# Mutating a nanobody against a DUF5783 family protein

The target was a DUF5783 family protein from Halomicroarcula laminariae.

Target sequence: MTDFDPEQFEDKYANYFPQLQKAYQQAFEVMNDRYDSELVHAIDQQILNESEPFYDDDQGFYVELPESPVDRLTAIIVDDEKLSTVLEEYVGQIETELHDIFGVER

Starting nanobody, numbered sequentially along the chain: QVQLVESGGGLVQAGGSLRLSCAASGFTVSDYNNHWYRQAPGKEREWVAAITKSGGETHYADSVKGRFTISRDNAKNTVYLQMNSLKPEDTAVYYCNVSDNLFGSPGDTYWGQGTQVTVSS

Nothing was measured in a lab: the structures were predicted, and each effect was judged by a computed score.

## The middle of CDR3

The first mutant, F103Q, replaced a CDR3 phenylalanine that rested against target Y13, F17, L20, Q21 and Y24, with a backbone hydrogen bond to Q21. Predicted affinity decreased, and the starting nanobody remained the working design. No reliable binding pose emerged, probably because polar glutamine suited this largely hydrophobic pocket poorly.

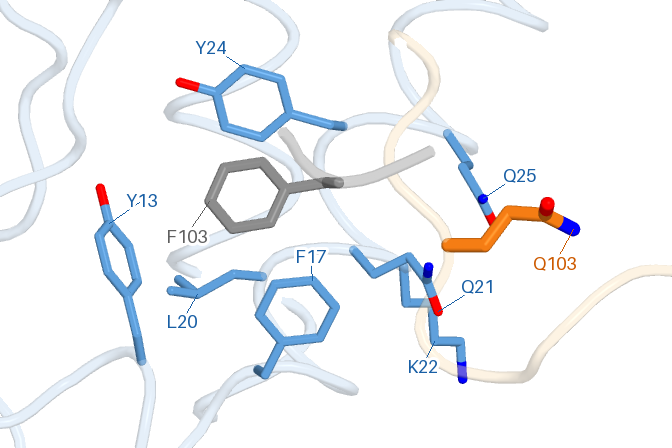
F103Q overlaid on the earlier pose, with the old side chain gray, the new one orange, and target residues including Y13, F17 and Y24 blue. The close-ups each come from a single predicted structure, whose polar contacts are dashed; the description keeps to bonds found in a majority of the models.

Next door, L102N changed a leucine that touched target Y13. The mutation was predicted to destabilize the complex. The nanobody's placement became uncertain, suggesting that a small amide could not replace leucine's nonpolar contact.

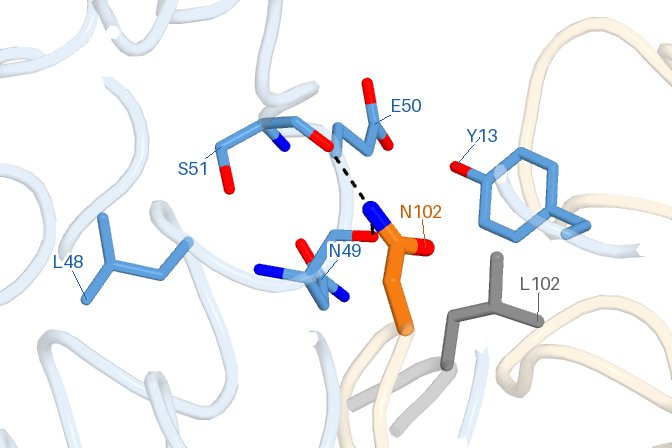
L102N with target Y13, L48 and N49.

F103I/G107Q put isoleucine in place of the pocket phenylalanine and enlarged a CDR3 glycine that grazed target H41. The pair was inferior by the score and gave no dependable pose. Isoleucine is hydrophobic, but its branch near the backbone may have fitted badly; the added glutamine could also have been responsible.

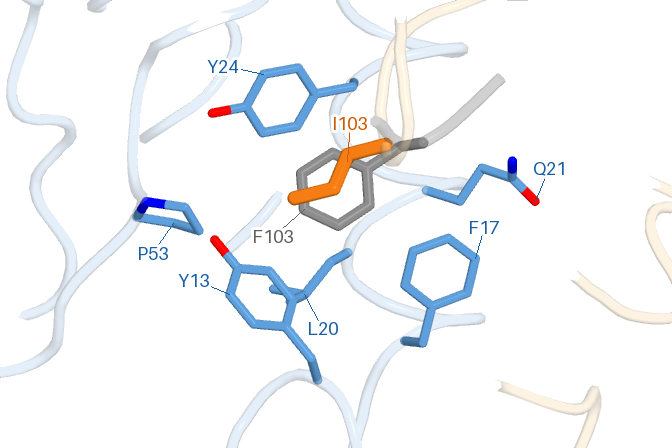
F103I among target Y13, F17, L20 and Y24.

D100N/L102Y neutralized a CDR3 aspartate lying against target Q45 and replaced the leucine beside target Y13 with tyrosine. The predicted effect was negative. With no trustworthy pose, the lost charge and the bulkier ring both remained possible causes.

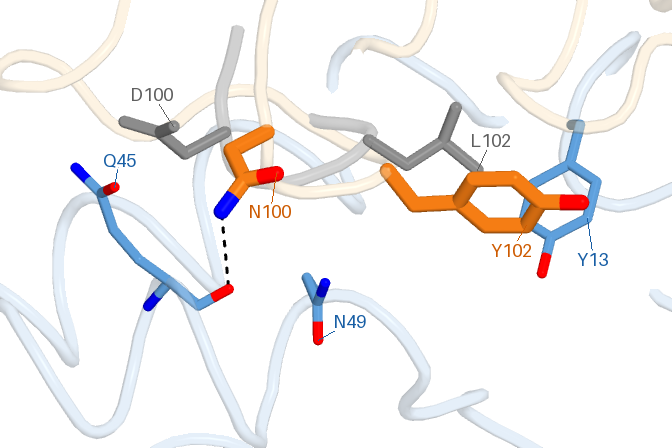
D100N/L102Y with target Y13, Q45 and N49.

L102P/G104V altered that same leucine and a glycine whose backbone hydrogen-bonded to target Q25. Predicted affinity decreased, and the complex could not be modelled with confidence. Proline restricts the backbone and valine disfavors turns open to glycine, so either might have distorted the loop.

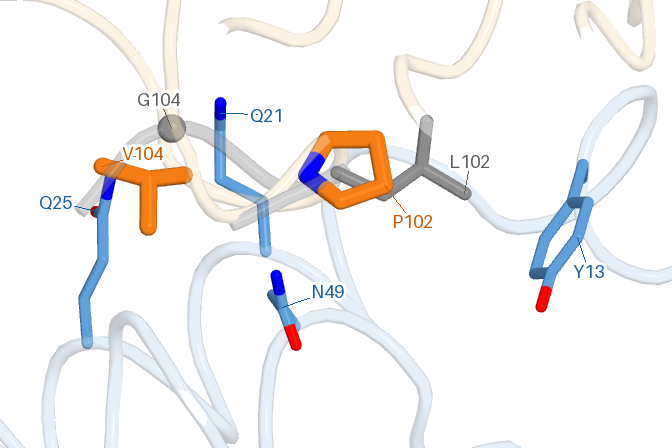
L102P/G104V overlaid on the earlier pose, with target Y13, Q21 and Q25.

## CDR1 and CDR2 beside target Y13 and F17

Still on the starting sequence, H59V shortened a CDR2 histidine that leaned on target Y13. This mutant was inferior by the score, with no clear binding mode. Valine may have been too short to reach the tyrosine.

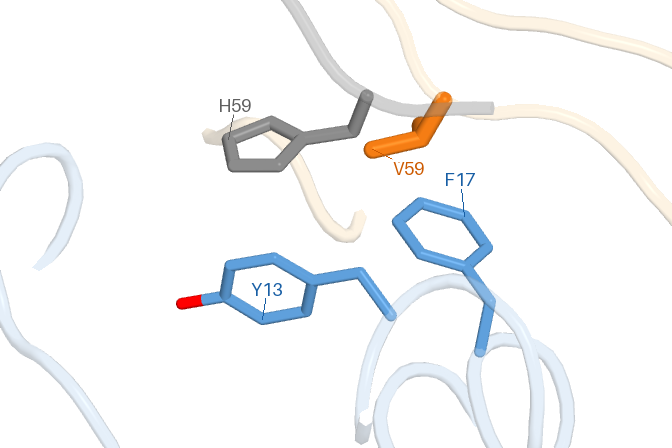
H59V near target Y13 and F17.

In CDR1, H35E swapped a histidine touching target F17 for glutamate. The change was predicted to destabilize the complex. Its new contacts were uncertain, but a negative charge was probably a poor neighbor for the nonpolar ring.

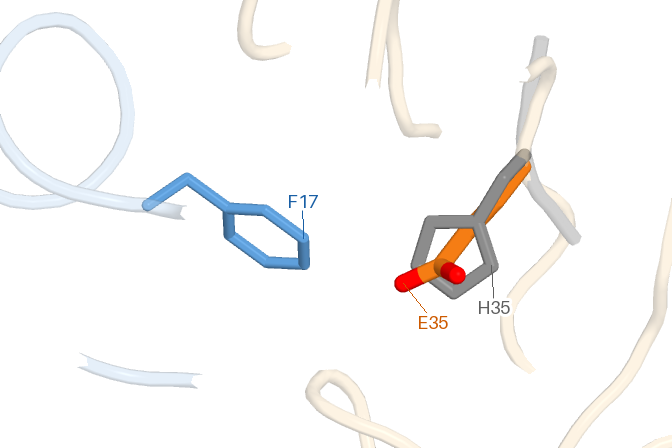
H35E beside target F17.

## Along CDR3 and its neighbors

F103M/G107T placed methionine at the pocket position and threonine at the glycine that brushed target H41. Predicted affinity was essentially unchanged, and neither mutation was kept.

Binder M103 retained most of phenylalanine's contacts, while T107 met target F28, H41, D44 and Q45, hydrogen-bonding to the last two. Binder W47 and A50 gained packing, but losses included the salt bridge from binder K65 to target D11 and the hydrogen bond from binder N101 to target D44. Flexible, nonpolar methionine seemed tolerable in this pairing, and the gains and losses may have cancelled.

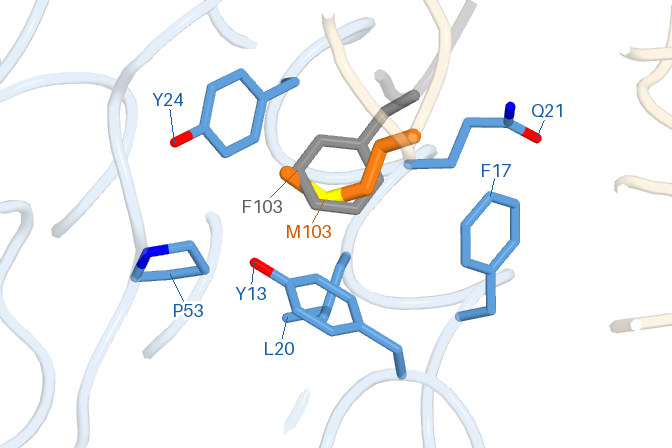
F103M among target Y13, F17, L20 and Y24.

D100P/F103A exchanged the aspartate against target Q45 for proline and cut the pocket side chain down to a methyl group. The predicted effect was negative, and no convincing pose was found. Alanine probably left the pocket underfilled, although proline could also have bent the loop.

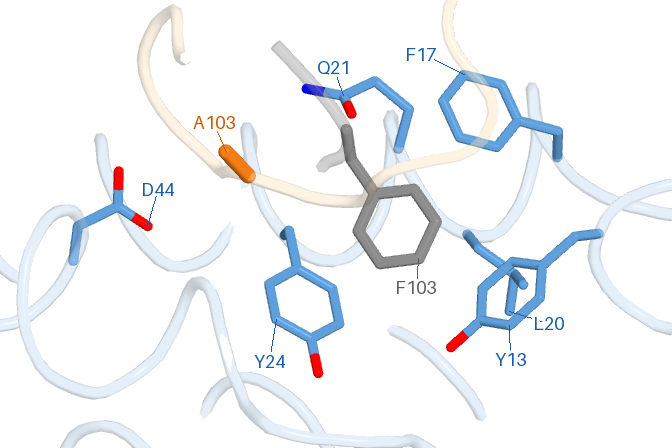
F103A with target Y13, F17, L20 and Y24.

K53I/N101R changed a CDR2 lysine that skimmed target N49 and the CDR3 asparagine hydrogen-bonded to target D44. By the score, the result was inferior. The pose was unresolved; arginine may have been too long for asparagine's place despite the nearby acid, but its effect could not be separated from isoleucine's.

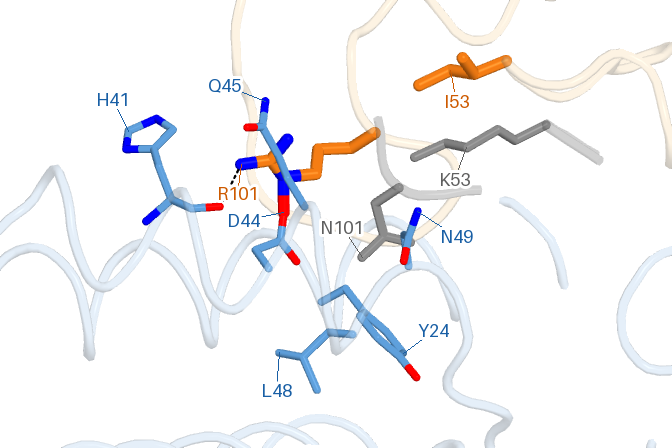
K53I/N101R with target D44, Q45, L48 and N49.

F103R put a positive charge where phenylalanine met target Y13, F17, L20 and Y24. Predicted affinity decreased, leaving the starting sequence as the working design. The mutant had no reliable placement, consistent with the cost of burying a charge among hydrophobic residues.

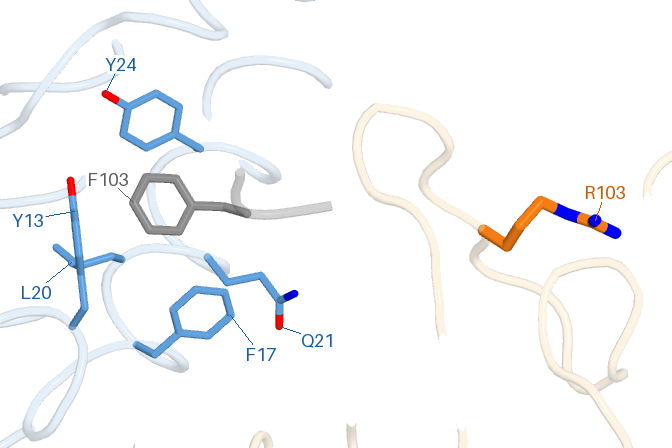
F103R overlaid on the earlier pose, with target Y13, F17, L20 and Y24.

## CDR2 alongside CDR3

S54D introduced an acid at a CDR2 serine that had no lasting contact with the target. The predicted effect was positive, and this mutant became the working design.

Binder D54 made no stable contact either, but the pose shifted. Framework W47 gained packing against target P18 and Q21, and binder A50 against target F17. Meanwhile, binder K65 lost its salt bridge to target D11, and binder D100 left target Q45. The benefit was presumably indirect, since no contact at position 54 explained it.

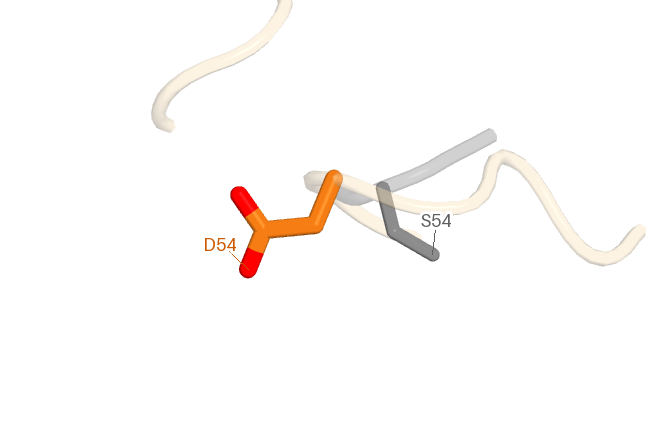
S54D, with the old binder overlaid on the new pose and no target residue near enough to draw.

H59Y/D100L was built on that design. In the shifted pose, binder H59 touched target F17 and hydrogen-bonded to the backbone of Y13, while binder D100 lay against target N49. Predicted affinity increased greatly, and both mutations joined the working design.

Binder Y59 spread across target Y13, A14 and F17. Binder L100 contacted target Q45 and made a backbone hydrogen bond to it, although binder S105 lost its bond to target D44. The larger ring may have covered the aromatic patch better, and removing a charge from a loop near acidic D44 may have helped too. Neither mutation was tested alone.

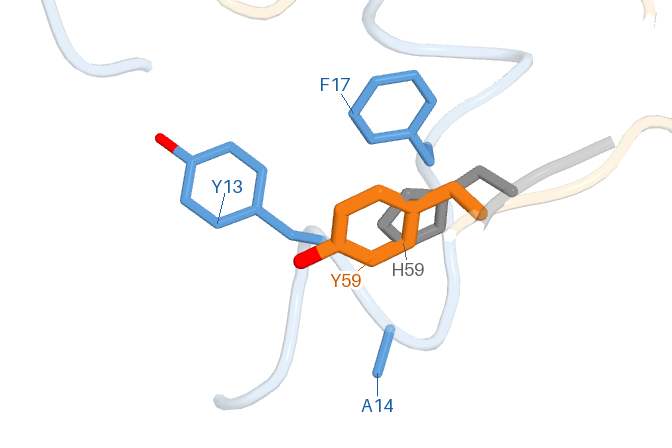
H59Y against target Y13, A14 and F17.

K53R/F103L changed the CDR2 lysine, by now without a consistent target contact, and the phenylalanine in the pocket. The pair was predicted to stabilize the complex and was carried forward.

Binder R53 found no steady partner, whereas L103 kept the packing against target Y13, F17, L20, Q21 and Y24 and added target P53, giving up the backbone bond to Q21. Hydrogen bonds returned from binder Y37 to target Q21 and from binder G104 to target Q25, while those from binder S99 and L100 to target Q45 disappeared. Leucine may have let the loop settle more snugly, though arginine could have contributed indirectly.

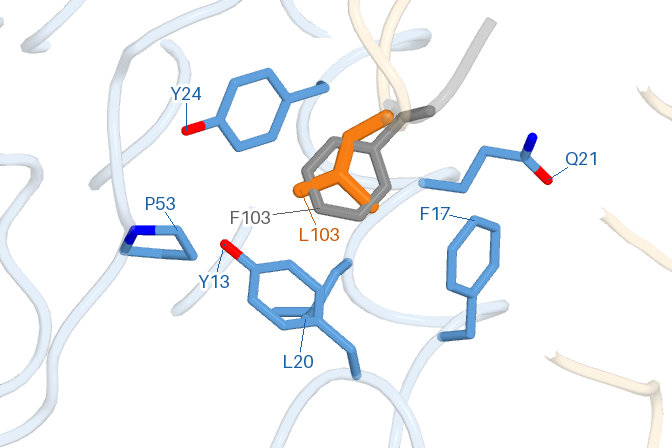
F103L among target Y13, F17, L20, Y24 and P53.

G55K/L102F added lysine at a CDR2 glycine with no regular target contact and enlarged the leucine now resting on target F17. The predicted effect was strongly negative, so the working design stayed as it was.

Binder F102 touched both target Y13 and F17, and K55 made no lasting contact. However, binder Y59 lost its packing with F17, and W47 lost its packing with target Q21. The new ring may have crowded its neighbors, or lysine may have strained a turn that favored glycine.

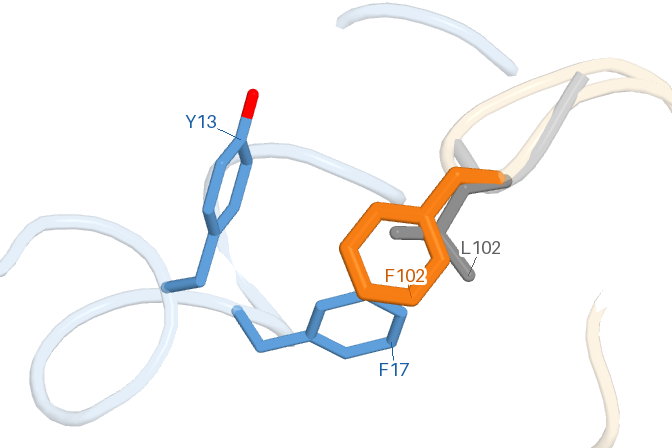
L102F beside target Y13 and F17.

G55K/N101S combined the same CDR2 mutation with a shorter side chain at 101. The asparagine there had hydrogen-bonded to the side chain of target D44 and the backbones of D44 and L48, and had touched N49. This mutant was inferior by the score and was dropped.

Binder S101 kept its packing and a hydrogen bond with D44 but lost the rest, and K55 again had no steady partner. A new salt bridge from binder R53 to target E50 and restored bonds to target Q45 apparently did not compensate. Serine's short reach was a plausible cause, but so was G55K, which was never tested alone.

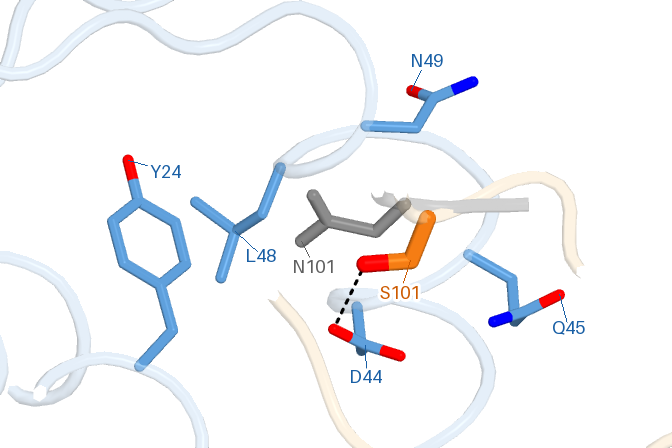
N101S with target D44, Q45, L48 and N49.

## The interface as a whole

The best design carried K53R/S54D/H59Y/D100L/F103L. It was far superior to the start by the score, and its interface was predicted with confidence.

Final sequence: QVQLVESGGGLVQAGGSLRLSCAASGFTVSDYNNHWYRQAPGKEREWVAAITRDGGETYYADSVKGRFTISRDNAKNTVYLQMNSLKPEDTAVYYCNVSLNLLGSPGDTYWGQGTQVTVSS

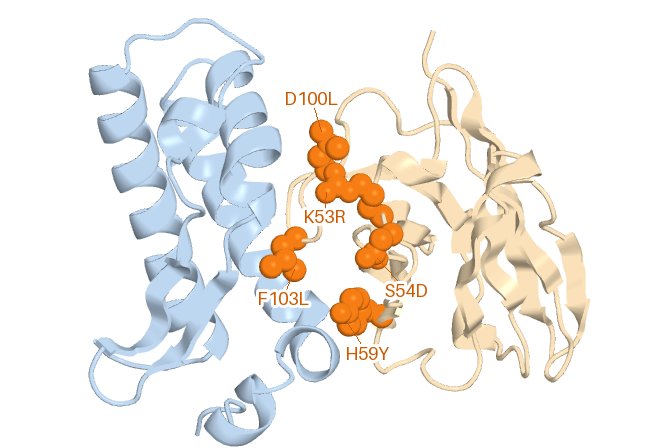
The final complex, with the target pale blue, the binder pale orange and the mutated side chains as orange spheres.

The predictions favored a sizeable hydrophobic side chain at binder 103, in the pocket lined by target Y13, F17, L20 and Y24. Leucine featured in the best design, and phenylalanine and methionine also fitted. They also favored leucine at 102 and a ring at 59 against the target's aromatic patch, supported by framework W47. Tyrosine at 59 arrived with leucine at 100, so those two shared the credit.

Around this core, the favored design made hydrogen bonds from binder N101 to target D44 and L48, from binder Y37 to target Q21, and from the backbone of binder G104 to target Q25. Aspartate at 54 helped without a steady contact of its own.

The clearest things to avoid were polar or charged replacements at binder 102 and 103, valine at 59 and glutamate at 35. Paired mutations argued less firmly against aromatic rings at 102, alanine or isoleucine at 103, proline at 100 or 102, and replacing G55, N101 or G104.